Researcher: The target is the N-terminal domain of a resolvase from an unclassified Mesorhizobium: MTAPHETALYVRCPNGDSNRESADDYSDVVTRLSPEWRVIVCKDQIQWILQRIDGKRHGRTRWVGRSYLRDRDALIQVCRTNLGEIDPIALSALSTLPEMIGVQS

The starting nanobody, numbered sequentially along its chain, is: DVQLVESGGGLVQPGGSLRLSCAASESLTNLDPMAWYRQGPGEQRELVAVILGRRYTVYADSVKGRFTISRDNAKNMVYLLMSNLRPEDTAVYYCNRIGAKPWGQGTQVTVSS

The predicted pose of the binder on its target:
């Protein structure tokens, strides 16, 4: 659960449109889990987002957030709930994350 | 098969700095989770630093604040900047994509007074 004051007061950096969290070429992807699922770090680096493809819109792939987490173990559990078995390489990448986002391991 | 060549190791005094380089034989993208590992004498190989995506980094507690991992996709390189080196940082350092099985030769870092 996100603290409301951090979300409400945050001024987003004015990056180009290609760095949108919904973009297929978003730069801060933690890992792909499957052709239709991935985990990213949000632009403000305060949470991990499990995303799924929301189909193709006008020939462009669009990613939509499905779950928002700050706890690594919860993130892994939610990934298992949505996908079942996680690819071992992807699981290895997720396992390198700190226990809580914002705390380095 | 992606080949990775580590370089930049050497002998340095405590408190010194080194920059390790990792050159990949194939193009790397921000989706390739890259890491530096090290193996000290008689020890198991341990994870030192990870870079996920363009700049999301994770460090082992023993090196936080002293080491910095970075990547330069235009040059197909991954780097480890090591500062304030200590004798316990002595090890062979390896670069690899997380989960990849073939290890390179590594580069020796020796920190000795």
């Amino acid at each position: 659960m996100t603290a409301p004051h951090e979300t409400a007061l945050y001024v987003r950096c004015p990056n180009g449109d290609s760095n949108r969290e919904s973009a297929d070429d978003y730069s801060d992807v933690v890992t792909r889990l499957s052709p239709e699922w991935r985990v990213i770090v949000c632009k403000d680096q305060i949470q991990w987002i499990l995303q799924r493809i929301d189909g193709k819109r006008h020939g462009r792939t669009r990613w939509v957030g499905r779950s928002y987490l700050r706890d690594r173990d919860a993130l892994i559990q939610v990934c298992r709930t949505n996908l079942g078995e996680i690819d071992p390489i992807a699981l290895s990448a997720l396992s390198t994350l700190p226990e809580m986002i914002g705390v380095q391991s | 098969d992606v080949q990775l060549v580590e370089s930049g190791g050497g002998l340095v005094q405590p408190g010194g700095s080194l920059r390790l380089s990792c050159a990949a034989s194939e193009s790397l993208t921000n989706l390739d989770p890259m890491a530096w590992y090290r193996q000290g004498p008689g020890e198991q190989r341990e994870l030192v630093a990870v870079i996920l995506g363009r700049r999301y980094t994770v460090y082992a507690d023993s090196v936080k604040g002293r080491f910095t991992i970075s990547r330069d996709n235009a040059k197909n390189m991954v780097y480890l900047l090591m500062s304030n080196l200590r004798p316990e940082d002595t090890a062979v350092y390896y670069c690899n994509r997380i989960g990849a099985k073939p290890w390179g030769q590594g580069t020796q870092v020796t920190v000795s007074s």

Modeller: All structures here are computed, so every effect on binding is a prediction rather than a measurement.

Researcher: What happens with asparagine in place of the binder's Val58, a CDR2 residue resting against target Pro98?

Modeller: The modelled interaction gets weaker, and no reliable binding pose emerges. A polar amide probably suits the proline ring less well than valine does. The starting design remains the parent.

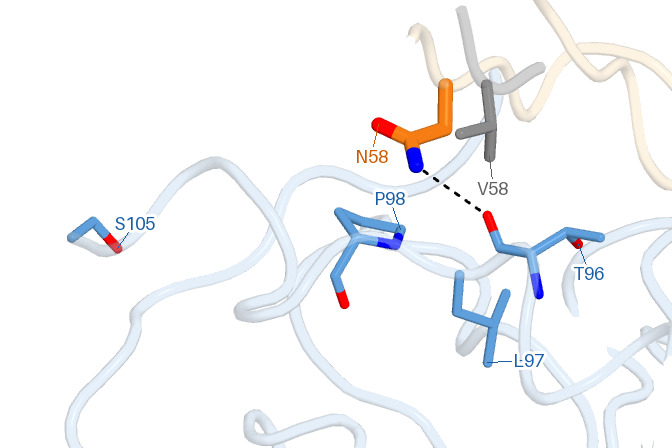
Asparagine in place of Val58 near target Leu97 and Pro98, with the old side chain gray, the new one orange and target residues blue. These views use one predicted model apiece and draw its polar contacts as dashes; the text counts only contacts that most of the models share.

Researcher: Next come tyrosine in place of Leu52 and leucine in place of Arg54, both in CDR2. Leu52 touches target Val30, while Arg54 lies against target Ser27, hydrogen-bonded backbone to backbone.

Modeller: The modelled interaction becomes much stronger, and this candidate is the new parent. Tyr52 spans target Val30 and Leu97 and hydrogen-bonds to Thr96 and the Leu97 backbone. Leu54 still touches target Ser27, but its backbone now bonds to Asp28. The larger ring plausibly fills a hydrophobic patch, though the two mutations' contributions can't be separated.

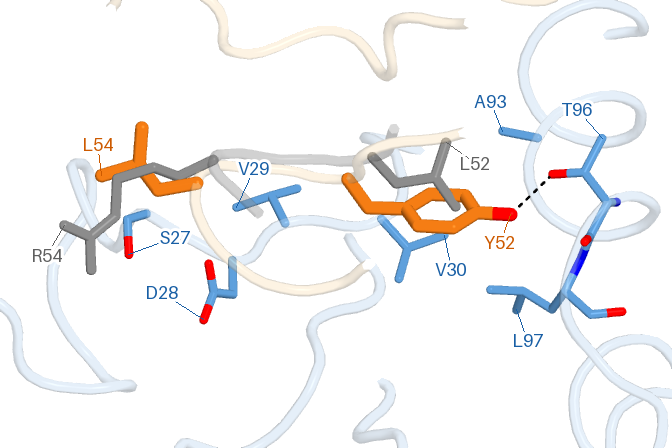
Tyrosine in place of Leu52 and leucine in place of Arg54, with target Ser27, Asp28, Val30 and Leu97.

Researcher: And arginine in place of that Tyr52, with phenylalanine in place of Tyr56? The binder's Tyr56 contacts target Val41 and Ile101 and hydrogen-bonds to Trp48.

Modeller: That gives a far weaker modelled interaction, with no dependable pose. A charge on the hydrophobic patch could be responsible, as could the missing hydroxyl at 56.

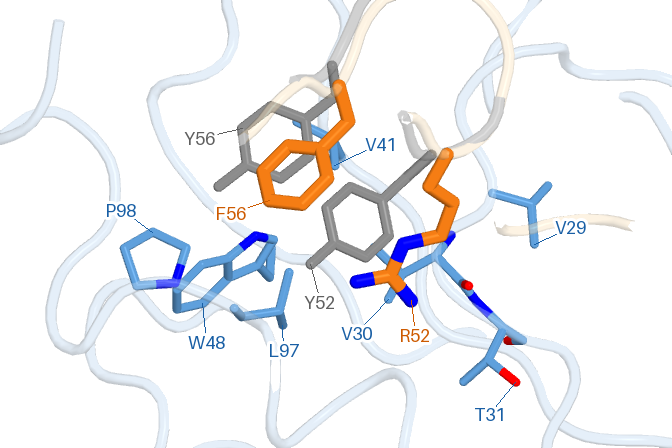
Arginine in place of Tyr52 and phenylalanine in place of Tyr56, overlaid on the parent's pose near target Val30, Val41 and Trp48.

Researcher: What about just phenylalanine in place of Tyr52, whose ring and hydroxyl both engage the target?

Modeller: The modelled interaction is essentially unchanged, so the parent stays. Phe52 keeps the contacts with target Val30 and Leu97 without any of the hydrogen bonds, suggesting that the ring matters more than the hydroxyl.

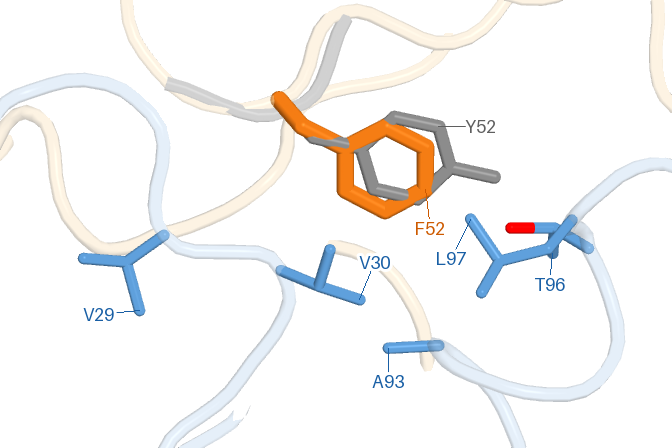
Phenylalanine in place of Tyr52, with target Val30, Thr96 and Leu97.

Researcher: The binder's Arg55, in CDR2, forms a salt bridge with target Asp28 and a hydrogen bond to the Lys43 backbone. How does glutamate in place of Arg55 fare?

Modeller: The modelled interaction weakens sharply, and the binder finds no convincing pose. Glutamate would bring a negative charge beside target Asp28, so repulsion is the likely cause.

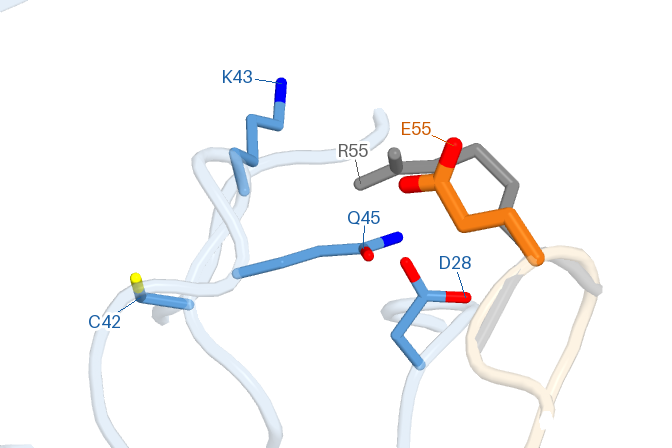
Glutamate in place of Arg55, overlaid on the parent's pose near target Asp28 and Lys43.

Researcher: In CDR1, Pro33 only grazes target Val30 and Ala93. What does asparagine in place of Pro33 do?

Modeller: It leaves the modelled interaction about level, and proline stays. Asn33 bonds to the backbone of target Val30, but losses elsewhere, including Tyr52's bond to target Thr96, may offset that.

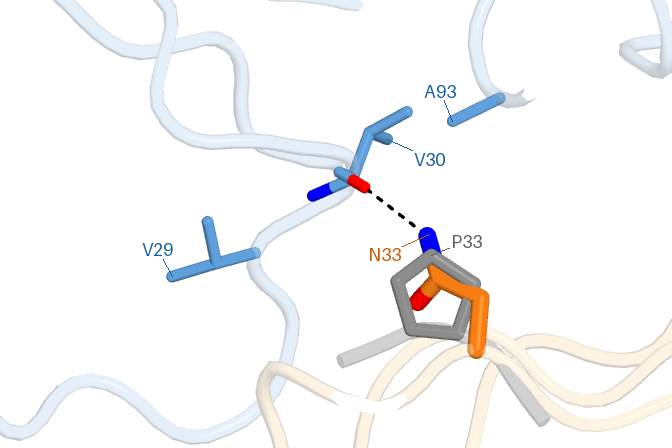
Asparagine in place of Pro33, with target Val30 and Ala93.

Researcher: Take threonine in place of both Gly53 and Leu54. The glycine brushes target Ser27, Asp28 and Val29, and the leucine contacts the first two.

Modeller: The modelled interaction is much weaker. Both threonines bond to the backbone of target Ser27, and Thr53 also engages Val29, but binder positions 54 and 55 lose their backbone bonds to Asp28. Branched side chains may distort this turn, so new hydrogen bonds need not mean a gain.

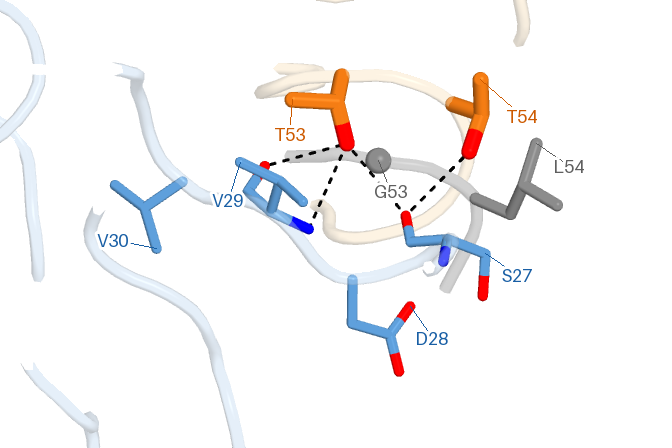
Threonine in place of Gly53 and Leu54, with target Ser27, Asp28 and Val29.

Researcher: What about tyrosine in place of Arg55, the salt-bridge partner of target Asp28?

Modeller: The modelled interaction gets stronger, making this the parent. Tyr55 lies against target Asp28, and its backbone bonds to both Asp28 and Gln45. The binder's Tyr52 also gains contact with target Ala93, and Tyr56 with Gln45. A better-seated loop apparently outweighs the salt bridge.

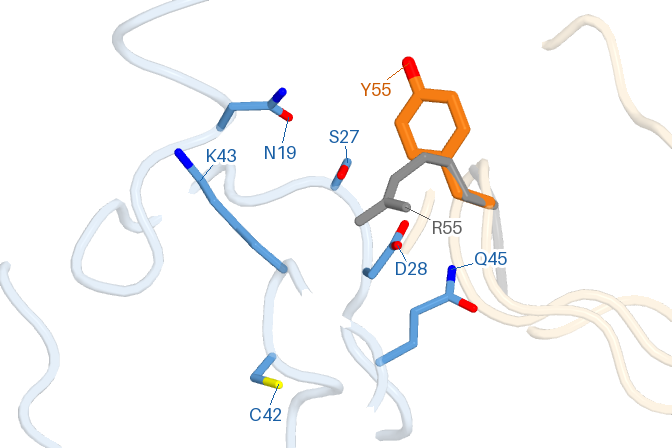
Tyrosine in place of Arg55, with target Asp28, Lys43 and Gln45.

Researcher: And glutamine in place of Leu54, which touches target Ser27 and bonds through its backbone to Asp28?

Modeller: This strengthens the modelled interaction and is carried forward. Gln54 keeps the bond to target Asp28 and restores the backbone-to-backbone bond with Ser27. A polar side chain may suit this polar loop better, although the bond gained belongs to the main chain.

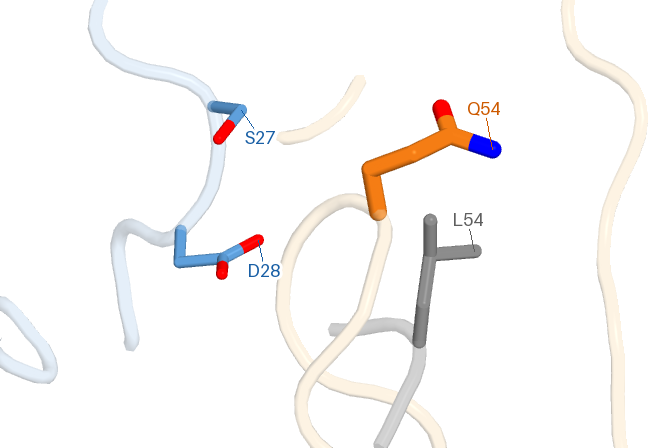
Glutamine in place of Leu54, with target Ser27 and Asp28.

Researcher: The next candidate has arginine in place of Tyr55 and aspartate in place of Gly99. In the parent, Tyr55 contacts target Pro14, Asp28 and Gln45, while Gly99, in CDR3, skims target Ile89 and Ser92.

Modeller: A much weaker modelled interaction results. Arg55 regains the salt bridge but gives up target Pro14 and the backbone bonds, while Asp99 hydrogen-bonds to target Ser92. Arginine has already fared worse than tyrosine here, so it probably explains part of the drop.

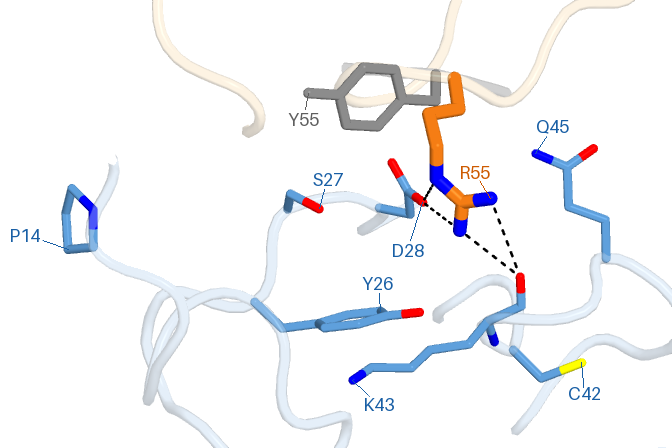
Arginine in place of Tyr55, with target Pro14, Asp28 and Gln45.

Researcher: From the same parent, what about phenylalanine in place of Tyr55, again with aspartate in place of Gly99?

Modeller: The modelled interaction weakens, though less severely. Phe55 keeps the backbone bonds and touches target Ser27 and Asp28, but not Pro14. Asp99 again bonds to target Ser92. With aspartate common to both candidates, a ring looks preferable to arginine at 55, but the aspartate's own effect remains unknown.

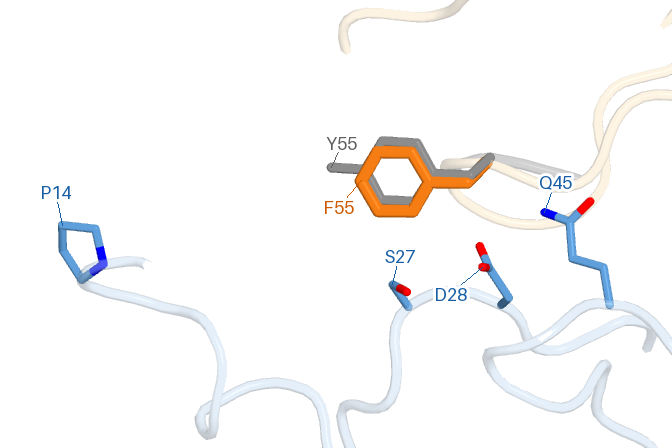
Phenylalanine in place of Tyr55, with target Pro14, Ser27, Asp28 and Gln45.

Researcher: Ile98 in CDR3 sits against Ser92 and Ala93 of a target helix. How does methionine in place of Ile98 do?

Modeller: The modelled interaction is far weaker. Met98 keeps both contacts and adds target Thr96, while the binder's Leu31 loses target Arg32. Those changes don't readily explain so large a drop.

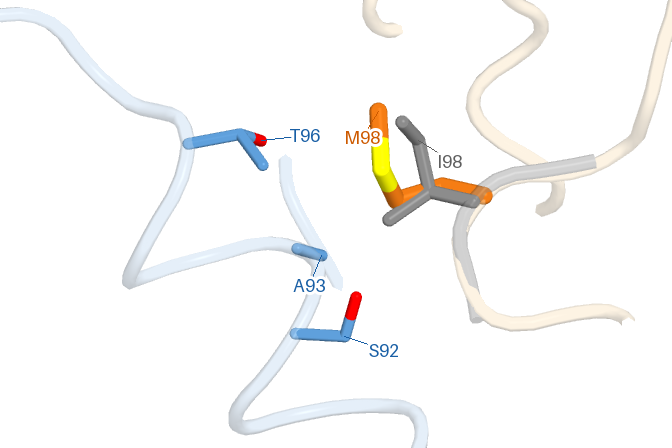
Methionine in place of Ile98, with target Ser92, Ala93 and Thr96.

Researcher: What about alanine in place of Gly53, with its light contact along target Ser27 to Val29?

Modeller: One added methyl greatly weakens the modelled interaction, leaving no trustworthy pose. As the threonine candidate also suggests, this turn may need glycine's small size or backbone freedom.

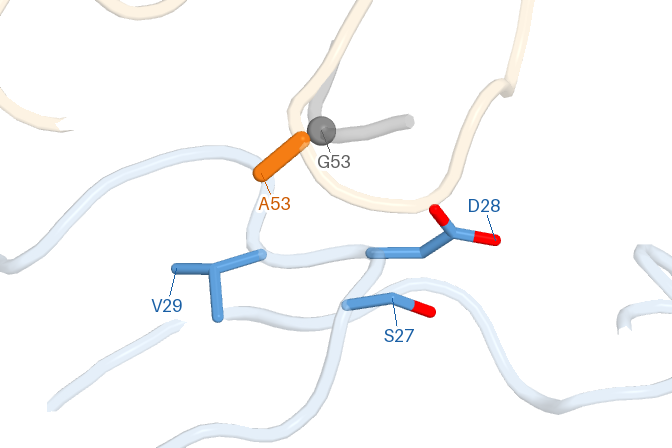
Alanine in place of Gly53, overlaid on the parent's pose near target Ser27, Asp28 and Val29.

Researcher: And isoleucine in place of Pro33, at the edge of target Val30 and Ala93?

Modeller: Here the modelled interaction gets much weaker, without a settled pose. Since asparagine is tolerated, the trouble is probably isoleucine's branched bulk rather than the loss of proline.

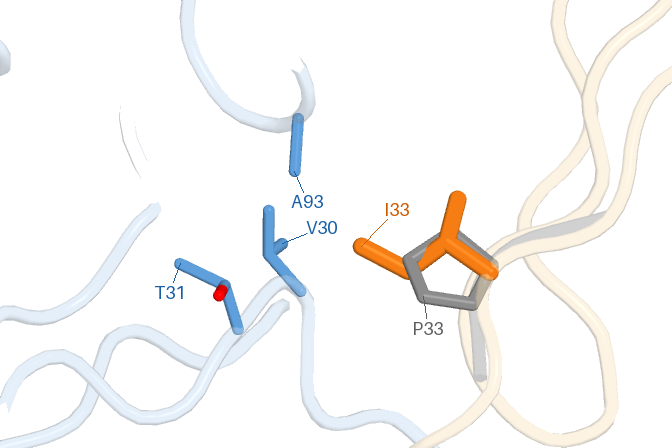
Isoleucine in place of Pro33, overlaid on the parent's pose near target Val30 and Ala93.

Researcher: Consider leucine in place of Gln54 with serine in place of Tyr59. Gln54's backbone bonds to target Ser27 and Asp28, and Tyr59 has no lasting target contact.

Modeller: Together they make the modelled interaction far weaker. Leu54 loses the bond to target Ser27, and Ser59 has no steady contact either. The drop exceeds the earlier gain from glutamine, hinting that Tyr59 supports the nanobody's own structure.

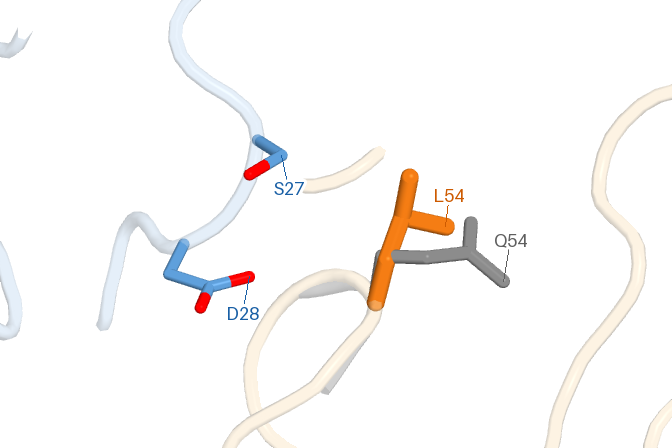
Leucine in place of Gln54, with target Ser27 and Asp28.

Researcher: What does tyrosine in place of Gly99 do, where the binder just reaches target Ile89 and Ser92?

Modeller: It weakens the modelled interaction heavily, and no clear pose forms. There may be no room for a ring against that helix.

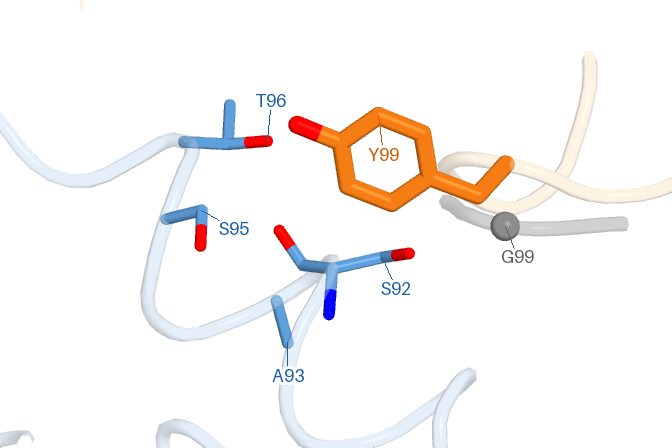
Tyrosine in place of Gly99, overlaid on the parent's pose near target Ser92 and Ala93.

Researcher: The parent's Tyr56 nestles among target Val41, Gln45 and Ile101 and hydrogen-bonds to Trp48. What about proline in place of Tyr56?

Modeller: The modelled interaction becomes far weaker, with the pose unresolved. Proline lacks the reach and the hydroxyl, and may also bend the CDR2 backbone.

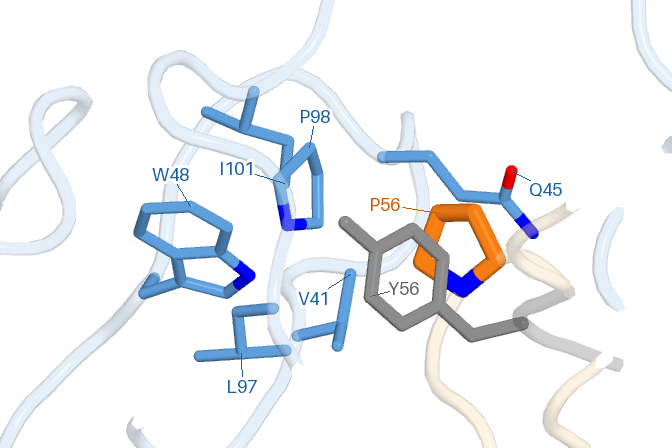
Proline in place of Tyr56, overlaid on the parent's pose near target Val41, Trp48 and Ile101.

Researcher: And isoleucine in place of Tyr56 at that site, plus leucine in place of Tyr59, which has no steady target partner?

Modeller: Again the modelled interaction is much weaker, and no pose is reliable. Isoleucine probably underfills the site, though the mutation at 59 may contribute.

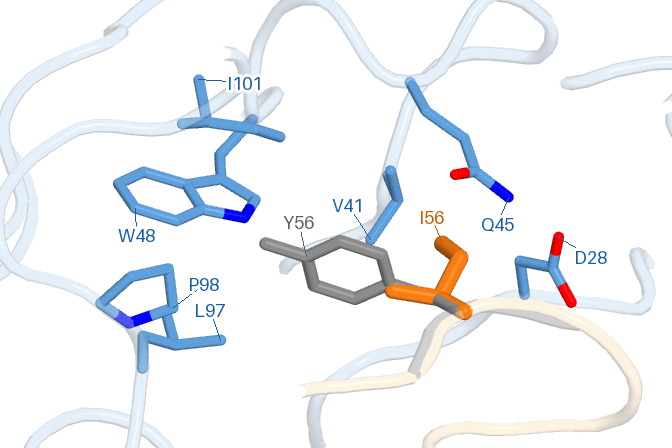
Isoleucine in place of Tyr56, overlaid on the parent's pose near target Val41, Trp48 and Ile101.

Researcher: How about leucine in place of the same Tyr56, with asparagine in place of Thr57, which makes no consistent target contact?

Modeller: This pair also gives a far weaker modelled interaction and no credible pose. Leucine cannot supply the ring or the bond to target Trp48, but Asn57 could share the blame.

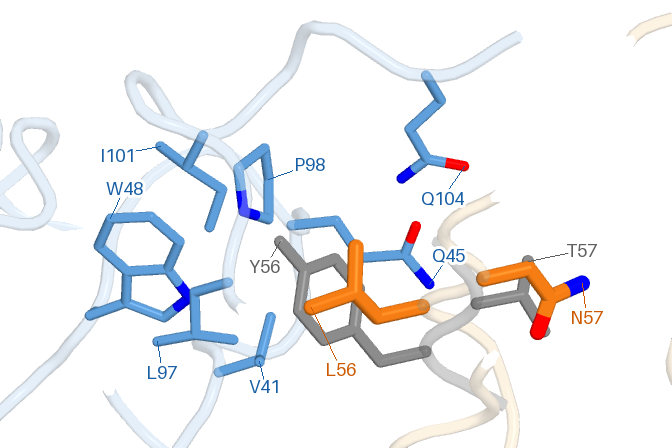
Leucine in place of Tyr56 and asparagine in place of Thr57, with target Val41, Trp48 and Ile101.

Researcher: Which design is best overall?

Modeller: The one with tyrosine in place of Leu52, glutamine in place of Arg54 and tyrosine in place of Arg55. Its modelled interaction is far stronger than the starting design's, and its pose is predicted with confidence. Its sequence is: DVQLVESGGGLVQPGGSLRLSCAASESLTNLDPMAWYRQGPGEQRELVAVIYGQYYTVYADSVKGRFTISRDNAKNMVYLLMSNLRPEDTAVYYCNRIGAKPWGQGTQVTVSS

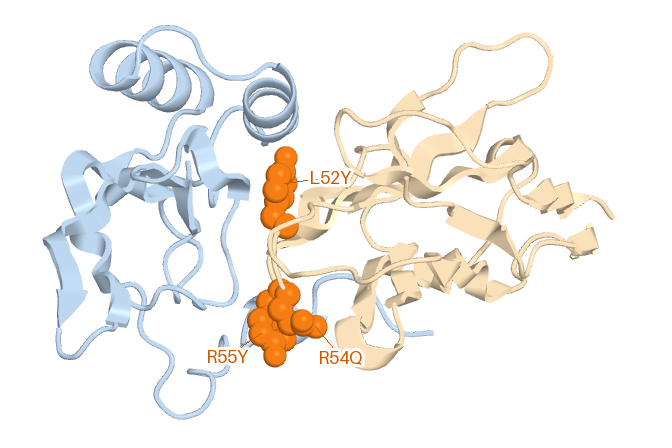
The final complex, with the target pale blue, the binder pale orange and side chains that differ from the start as orange spheres.

Researcher: What does this target want from a binder?

Modeller: The predictions favor an interface carried by CDR2. Position 52 suits an aromatic ring across target Val30 and Leu97, with the hydroxyl optional. Gly53, Gln54 and Tyr55 follow the target's Ser27–Asp28 loop, where backbone hydrogen bonds and a ring at 55 appear more valuable than a salt bridge. Tyr56 belongs among target Val41, Trp48 and Ile101, since every candidate replacing it fares much worse, though most carry a second mutation. Around that core, the predictions favor Val58 against target Pro98 and Ile98 against target Ser92 and Ala93. They argue against negative charge at binder position 55, a side chain at 53, a polar amide at 58, and added bulk like isoleucine at 33 or tyrosine at 99.